Shaping an antibody interface against a DUF1858 protein

This site asks an antibody to cover a small nonpolar patch surrounded by charged and polar groups. Burying nonpolar surface is generally favorable, but each polar group that loses its water needs a new partner. The target is a DUF1858 domain-containing protein from the Asgard group of archaea, and the binder is an antibody Fv. All structures and binding effects here come from computer models of the interface, and none is measured.

Target sequence: MSSFKERNVECILAILKKQNPATTKEIMAMRDLFPDICAGCTSGGDVILAGKELVEQGVVEREWSSTGFIWKLISSLNENA

Starting design: VH: QVQLQESGPGLVKPSETLSLTCTVSGFSITFANIHWVRQAPGKGLEWLGVIALKDHTAYNTPFTSRLTISVDTSKNQFSLKLSSVTAADTAVYYCARMEDAALDHWGQGTLVTVSS VL: EIVLTQSPDFQSVTPKEKVTITCRASQSVSSFLHWYQQKPDQSPKLLIKHASTLESGIPSRFSGSGSGTDFTLTINSLEAEDAATYYCQQYKKYPLTFGQGTKLEIK

The predicted pose of the binder on its target:
Amino acid sequence: MSSFKERNVECILAILKKQNPATTKEIMAMRDLFPDICAGCTSGGDVILAGKELVEQGVVEREWSSTGFIWKLISSLNENA
Amino acid sequence: QVQLQESGPGLVKPSETLSLTCTVSGFSITFANIHWVRQAPGKGLEWLGVIALKDHTAYNTPFTSRLTISVDTSKNQFSLKLSSVTAADTAVYYCARMEDAALDHWGQGTLVTVSS
Amino acid sequence: EIVLTQSPDFQSVTPKEKVTITCRASQSVSSFLHWYQQKPDQSPKLLIKHASTLESGIPSRFSGSGSGTDFTLTINSLEAEDAATYYCQQYKKYPLTFGQGTKLEIK
Repeated sequence: MSSFKERNVECILAILKKQNPATTKEIMAMRDLFPDICAGCTSGGDVILAGKELVEQGVVEREWSSTGFIWKLISSLNENA
Repeated sequence: QVQLQESGPGLVKPSETLSLTCTVSGFSITFANIHWVRQAPGKGLEWLGVIALKDHTAYNTPFTSRLTISVDTSKNQFSLKLSSVTAADTAVYYCARMEDAALDHWGQGTLVTVSS
Repeated sequence: EIVLTQSPDFQSVTPKEKVTITCRASQSVSSFLHWYQQKPDQSPKLLIKHASTLESGIPSRFSGSGSGTDFTLTINSLEAEDAATYYCQQYKKYPLTFGQGTKLEIK
């Protein structure tokens, strides 16, 4: 289980480099600006699964809010967007 | 009910700035991807640009120096400004919503004529 | 920039005929291609998304096929209301681009 999961991770990272932090809804709203790498990211569930992977890898942190999860690059990764 | 409607002056003088608004309803303006497309009389469709999340834009290459797309969330309006217009900019201008990577709802279009 | 070339530019067609319109991309767009219909004095209307997915509310006589560089829109039994200009549009890369259009007239 590999290529679409890797691409969804790339999709979220590309978006967070432009909009950080971002809610799941904000990530979904920006995926059309990255059509090739975000093609497999079709629902909020796809964002949550790929975001969870990024949290497990220590690349992103998440916070629950009244609007759902808020995703944030860990600060050393904000550089050189 | 998703609705988009373009408005603005029908006539613009050469060298001036064409300014249009797209008033929307029936969907979240904050999370919408709004595209602008134009069509010169008797010609095909030409993509101009897109805006997402209030300030993330992309513009077609010929227009990068002349085109600004923006949003005013308090008025439920997207705006297009095209500077230094010529007769070649005479067209029907459309705003359209992108959903699932496709332009699934379009406004009725507004004709802008650039006349000397 | 990805150029989309449609064929034919114009076709006069008889009701009930099968009509085929082609769209060729200058480089692969995978399946990131849509078809729109535009009737005179109207806004474009989405017909087919992602090369082959029929948009809700579109009659089943319309179908799309193809991937990569060669795409086809088919109208299996043309009706008079299908007289319009048809555009393909790629979504693989910005800038988004449209084909030049194919005009169908009823005769």

Numbering is sequential along each chain, without a standard antibody scheme. In the starting model, heavy-chain F31, N33, V50, L53 and H56 meet a helical surface that includes target E26, A29, M30 and L33. Heavy-chain M98 rests against target D32, while light-chain Y91, K92 and Y94 follow the end of the helix into the loop carrying target P35 and D36. Each variant is made from, and compared with, the best design so far, called the working design.

With heavy-chain L53V and D100L together, predicted binding goes up. In CDR-H2, the shorter valine keeps leucine's contacts with target E26, A29 and M30 but no longer reaches Q19. In CDR-H3, aspartate has no steady partner, whereas leucine grazes target R31 and D32. Heavy-chain K54 also gains packing against target Q19 and a salt bridge to E26, while light-chain Y91 loses its packing against target P35. Removing a negative charge near target D32 may help, although this variant cannot separate the two replacements. Both enter the working design.

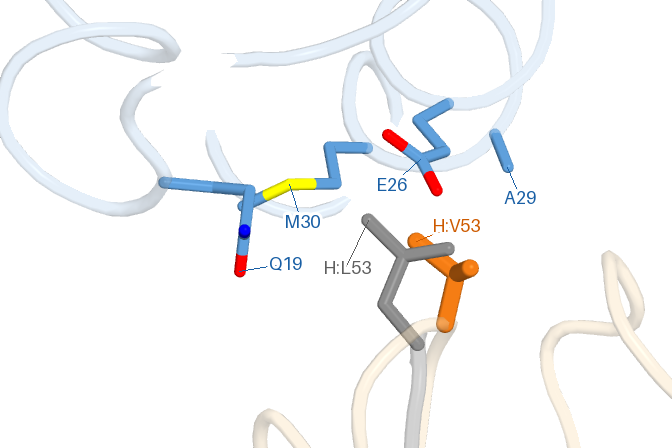
Heavy-chain L53V is shown beside target Q19, E26, A29 and M30, with the old side chain gray, the new one orange and the target residues blue. The close-ups each come from a single predicted structure, whose polar contacts are dashed; the text counts only contacts that most of the models share.

For light-chain F32Y, the prediction is much weaker binding than the working design. This CDR-L1 phenylalanine lies against target D36 and A39, and with tyrosine the complex cannot be modelled confidently. The only addition is a hydroxyl, which may lack room or a hydrogen-bond partner beside the target loop. Phenylalanine stays.

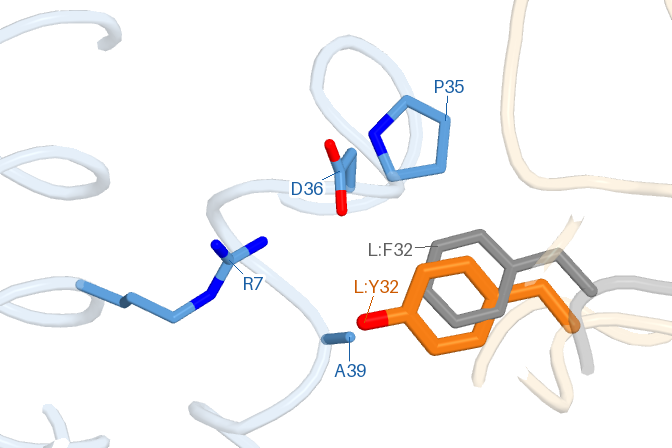
Light-chain F32Y is shown with target R7, P35, D36 and A39.

The computed binding outcome for heavy-chain F31E, set against the working design, is a large loss. The CDR-H1 ring covers target K25, E26 and A29, and the glutamate variant has no reliable pose. Even charged residues offer nonpolar stems for a ring to rest on. Glutamate probably gives up that packing and may also repel target E26.

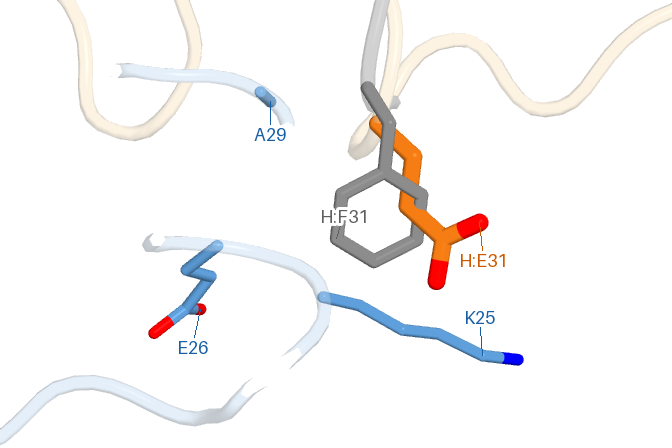
Heavy-chain F31E is shown with target K25, E26 and A29.

The heavy-chain N33M variant has far lower predicted affinity than the working design. There, this CDR-H1 asparagine hydrogen-bonds to target D32 and to the backbone of target A29. Methionine leaves the antibody's placement uncertain. It is longer and has no side-chain donor, so it plausibly strands polar groups that the small amide satisfies.

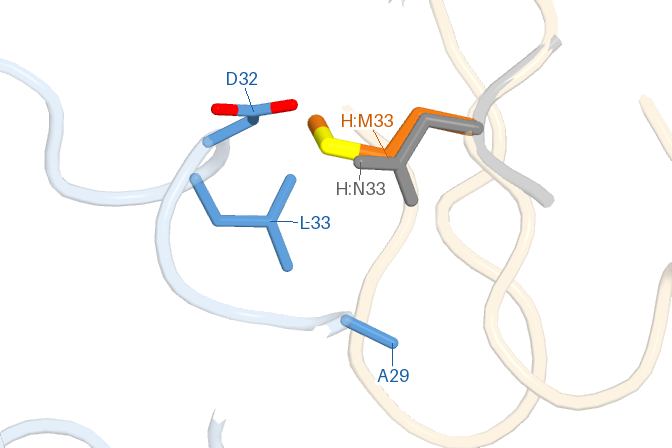
Heavy-chain N33M is laid onto the earlier design's pose beside target A29, D32 and L33.

With heavy-chain F31N, predicted binding drops sharply. No dependable model emerges once the ring over target K25, E26 and A29 is gone. Asparagine is neutral, so charge repulsion cannot account for both this result and the glutamate one. Loss of a broad nonpolar surface is the likelier shared cause, and phenylalanine is kept.

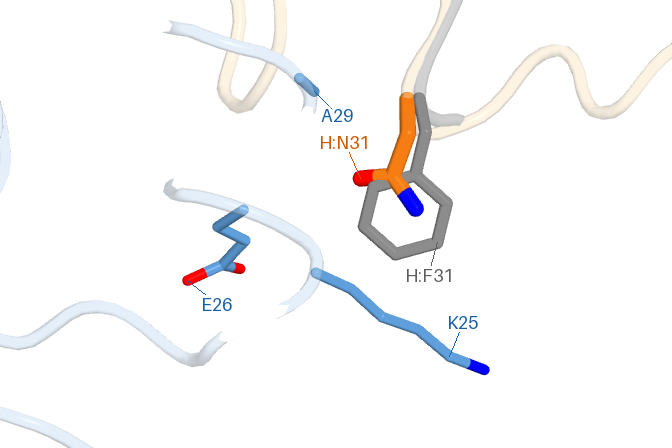
Heavy-chain F31N is shown with target K25, E26 and A29.

For heavy-chain A52Y combined with light-chain Y91F, binding is predicted to be greatly weakened. In the working design, the CDR-H2 alanine sits against target L33 and the CDR-L3 tyrosine just brushes target P35. The variant cannot be placed with confidence. A large ring may crowd the alanine's space, or the lost light-chain hydroxyl may matter. The pair does not show which, and neither is kept.

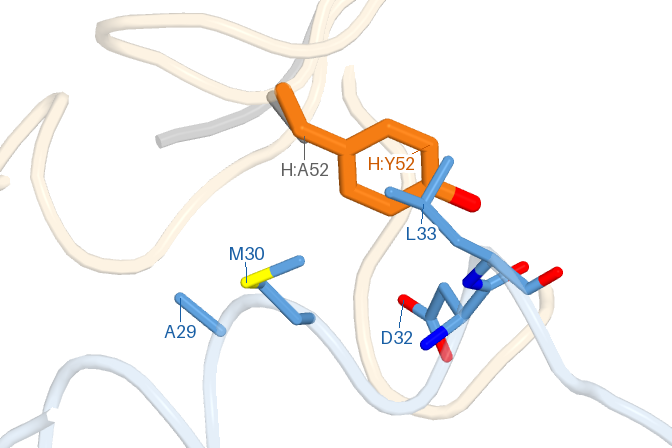
Heavy-chain A52Y is laid onto the earlier design's pose beside target A29, M30, D32 and L33.

The modelled binding outcome for heavy-chain A52L alone is a large loss. Alanine's contact with target L33 gives way to an uncertain pose. Leucine is also nonpolar, which points to size as the problem: a methyl group may already fill the available space. That reading fits the tyrosine variant too, and alanine remains.

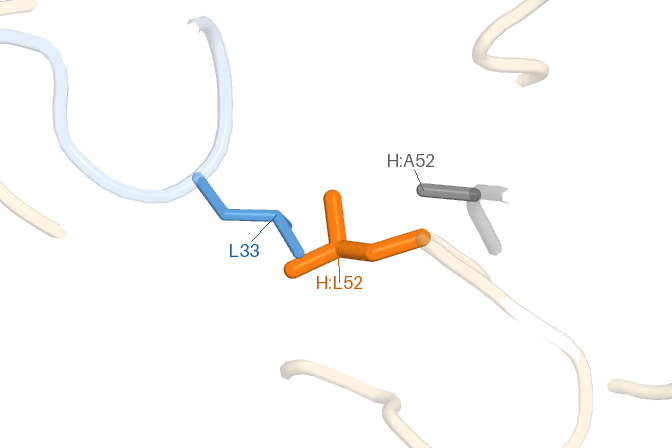
Heavy-chain A52L is laid onto the earlier design's pose beside target L33.

The heavy-chain A58L variant has far higher predicted affinity than the working design. Alanine at this CDR-H2 position makes no steady target contact, while leucine just reaches target L33. It may extend the nonpolar cover around that residue, though so light a contact does not explain the size of the gain. Unlike heavy-chain position 52, this one seems to have room to grow. The replacement is carried forward.

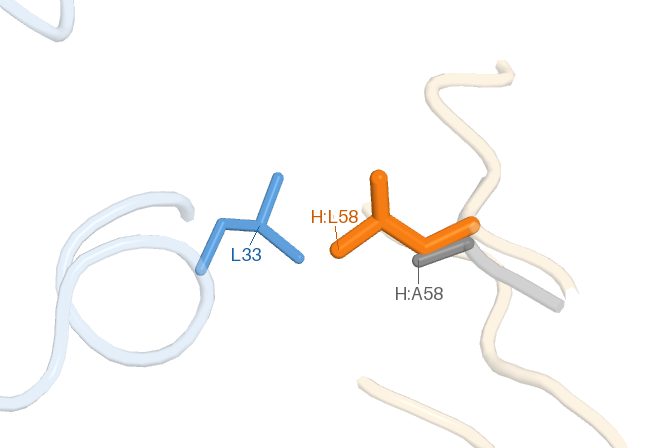
Heavy-chain A58L is shown with target L33.

With light-chain Y91K, expected binding falls steeply. Tyrosine only skims target P35, yet the lysine variant yields no trustworthy pose, so direct contacts explain little. The ring may support the neighboring antibody loops, or lysine's charge may be costly to bury here. Tyrosine stays.

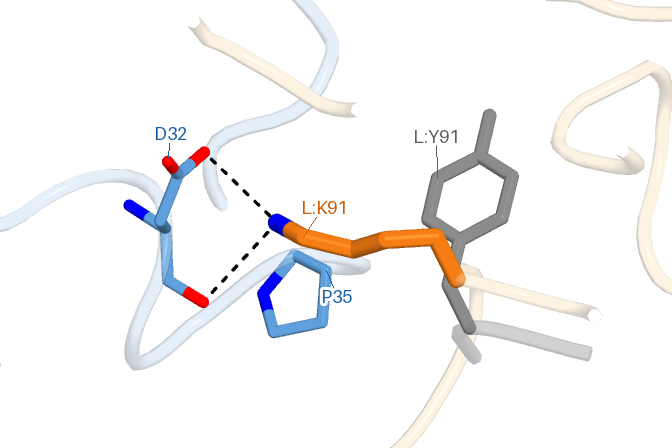
Light-chain Y91K is shown with target D32 and P35.

For heavy-chain V53L, which restores the starting residue, the prediction is improved binding. Valine by now contacts only target A29 and M30, and the longer leucine also reaches Q19 and E26. Elsewhere, heavy-chain V50 settles against target L33 and the backbone of heavy-chain L100 hydrogen-bonds to target D32, while heavy-chain K54 loses its packing against target Q19. Leucine appears to span this helical surface better, and it joins the working design. The result also suggests that heavy-chain D100L drove the earlier paired gain.

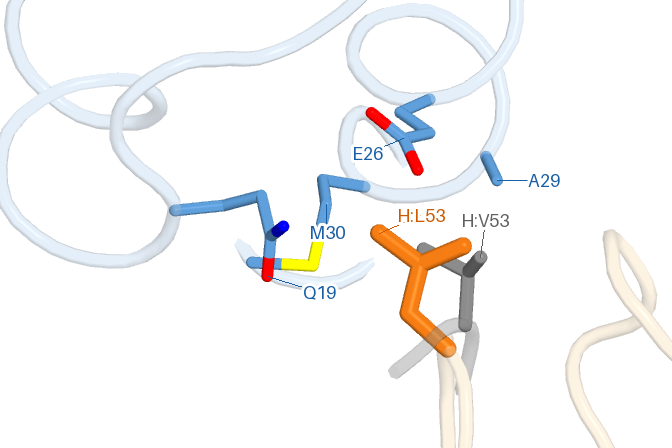
Heavy-chain V53L is shown with target Q19, E26, A29 and M30.

Against this working design, the predicted binding outcome for light-chain Y94V is a large loss. The CDR-L3 tyrosine hydrogen-bonds to the backbone of target D32 and lies against L33 and P35. With valine, no convincing arrangement of the complex appears. A short side chain without a hydroxyl probably can do neither job.

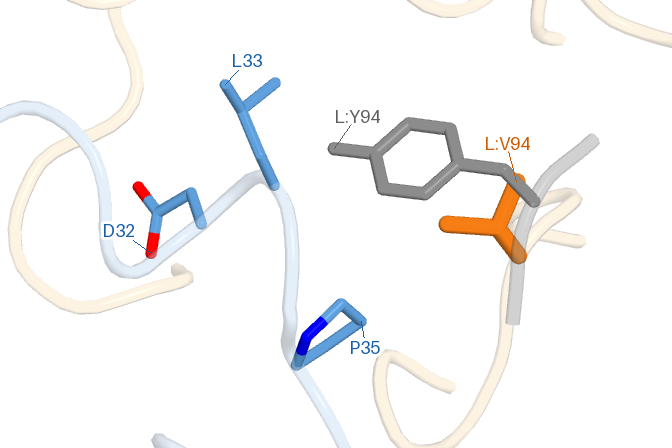
Light-chain Y94V is shown with target D32, L33 and P35.

The light-chain F32N variant has lower computed affinity than the working design. The ring's packing against target D36 and A39 is exchanged for a faint contact with P35, and new packing between heavy-chain L100 and target T42 does not compensate. Together with the tyrosine result, this suggests that the target loop suits a ring with no polar tip.

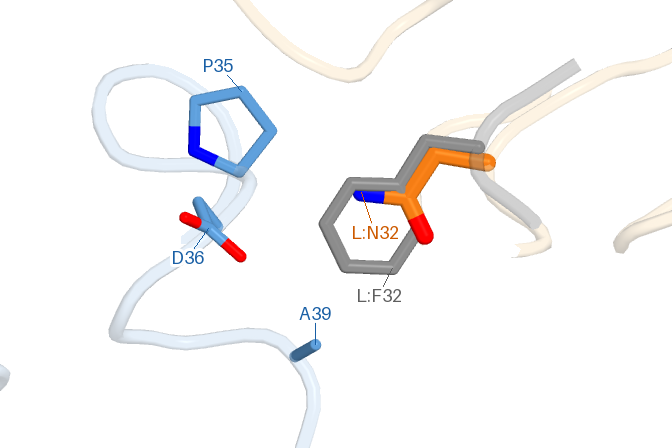
Light-chain F32N is shown with target P35, D36 and A39.

With light-chain K92A, predicted binding goes down. The CDR-L3 lysine forms a salt bridge with target D36, whereas alanine makes only glancing contact with target P35 and D36. The lost charge pair is the simplest explanation, and lysine is retained.

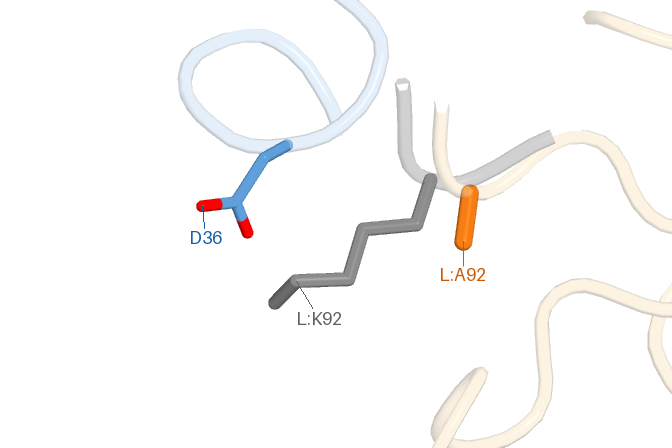
Light-chain K92A is shown with target D36.

For heavy-chain F31T, modelled binding is weakened relative to the working design. Threonine grazes target K25 and A29, where phenylalanine covers these and E26. Heavy-chain N33 gains a hydrogen bond to target D32, while heavy-chain L100 loses its backbone bond to that residue and picks up target T42. The loss is milder than with glutamate or asparagine, perhaps because threonine's methyl group preserves a little nonpolar contact. The ring stays.

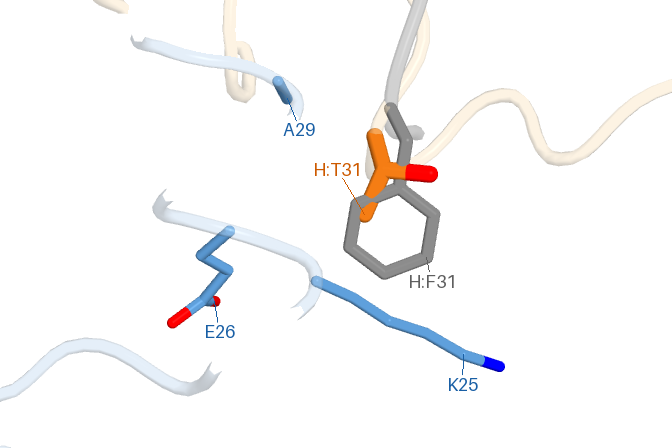
Heavy-chain F31T is shown with target K25, E26 and A29.

The predicted binding outcome for heavy-chain H56Y is a loss. The CDR-H2 histidine rests against target K18 and M30 and hydrogen-bonds to Q19. Tyrosine keeps that packing and adds target L33, but the hydrogen bond disappears. A well-placed polar contact seems to be worth more here than extra surface, so histidine remains.

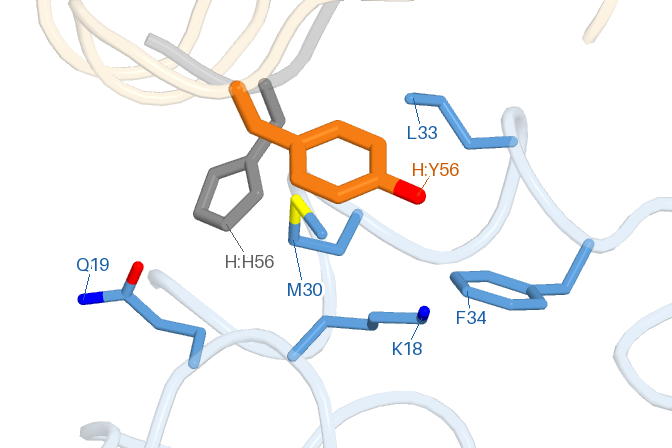
Heavy-chain H56Y is shown with target K18, Q19, M30, L33 and F34.

The variant pairing heavy-chain L53G with H56D has far lower predicted affinity than the working design, and its pose is unresolved. Glycine removes the side chain spanning target Q19, E26, A29 and M30, and may loosen CDR-H2. Aspartate puts a short acid in place of the ring that meets target K18, Q19 and M30. Either or both could be responsible, and neither is kept.

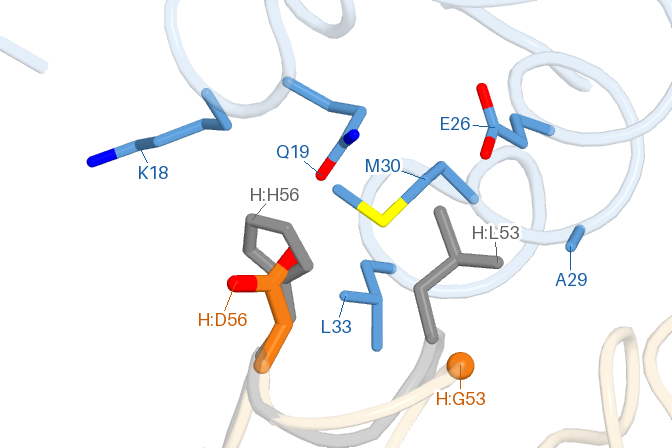
Heavy-chain L53G and H56D are laid onto the earlier design's pose beside target K18, Q19, E26, A29, M30 and L33.

With light-chain Y91W, predicted binding stays about the same. Where tyrosine only brushes target P35, tryptophan lies against target D32, P35 and A39 and hydrogen-bonds to the D32 backbone. Heavy-chain L58 gains packing against target L33, as does heavy-chain L100 against target R31 and T42, but light-chain F32 loses its packing against target D36. That loss, or the cost of fitting a larger ring, may offset the gains. A richer set of contacts need not mean a better design, and tyrosine is kept.

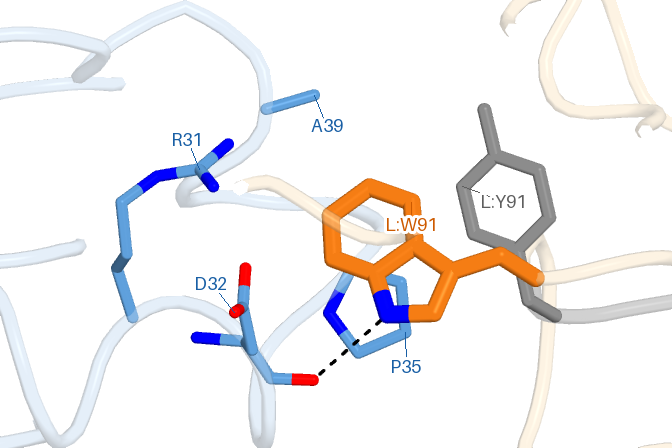
Light-chain Y91W is shown with target R31, D32, P35 and A39.

The best design overall differs from the start by heavy-chain A58L and D100L, with leucine back at heavy-chain position 53. Its predicted binding is far better than that of the start, and its interface is modelled with confidence.

Final design: VH: QVQLQESGPGLVKPSETLSLTCTVSGFSITFANIHWVRQAPGKGLEWLGVIALKDHTLYNTPFTSRLTISVDTSKNQFSLKLSSVTAADTAVYYCARMELAALDHWGQGTLVTVSS VL: EIVLTQSPDFQSVTPKEKVTITCRASQSVSSFLHWYQQKPDQSPKLLIKHASTLESGIPSRFSGSGSGTDFTLTINSLEAEDAATYYCQQYKKYPLTFGQGTKLEIK

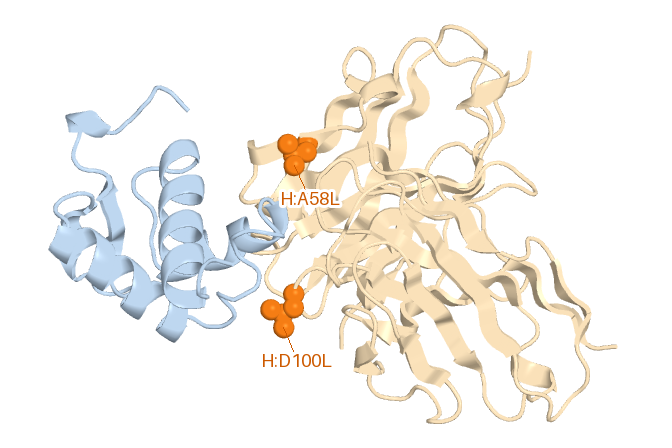
The whole final complex is shown with the target pale blue, the binder pale orange and the side chains that differ from the start as orange spheres.

The predictions favor a binder that covers the target's helical surface with closely fitted nonpolar side chains. On the heavy chain, that means phenylalanine at 31 over target K25, E26 and A29, and leucine at 53 reaching from target Q19 to M30. Around target L33, they favor a small alanine at heavy-chain 52 and a larger leucine at 58. Near target D32, leucine appears preferable to an acid at heavy-chain 100, and the target loop at D36 and A39 is best met by phenylalanine at light-chain 32.

The favored polar partners are equally specific: heavy-chain N33 for the target A29 backbone, heavy-chain H56 for target Q19, and light-chain K92 for target D36. Target D32 is held by light-chain Y94 and the backbone of heavy-chain L100 and A101. Light-chain 91 accepts tyrosine or tryptophan. The models argue against trading interface rings for small or charged side chains, adding bulk at heavy-chain 52 or a hydroxyl at light-chain 32, and giving up a hydrogen bond or salt bridge for nonpolar contact alone.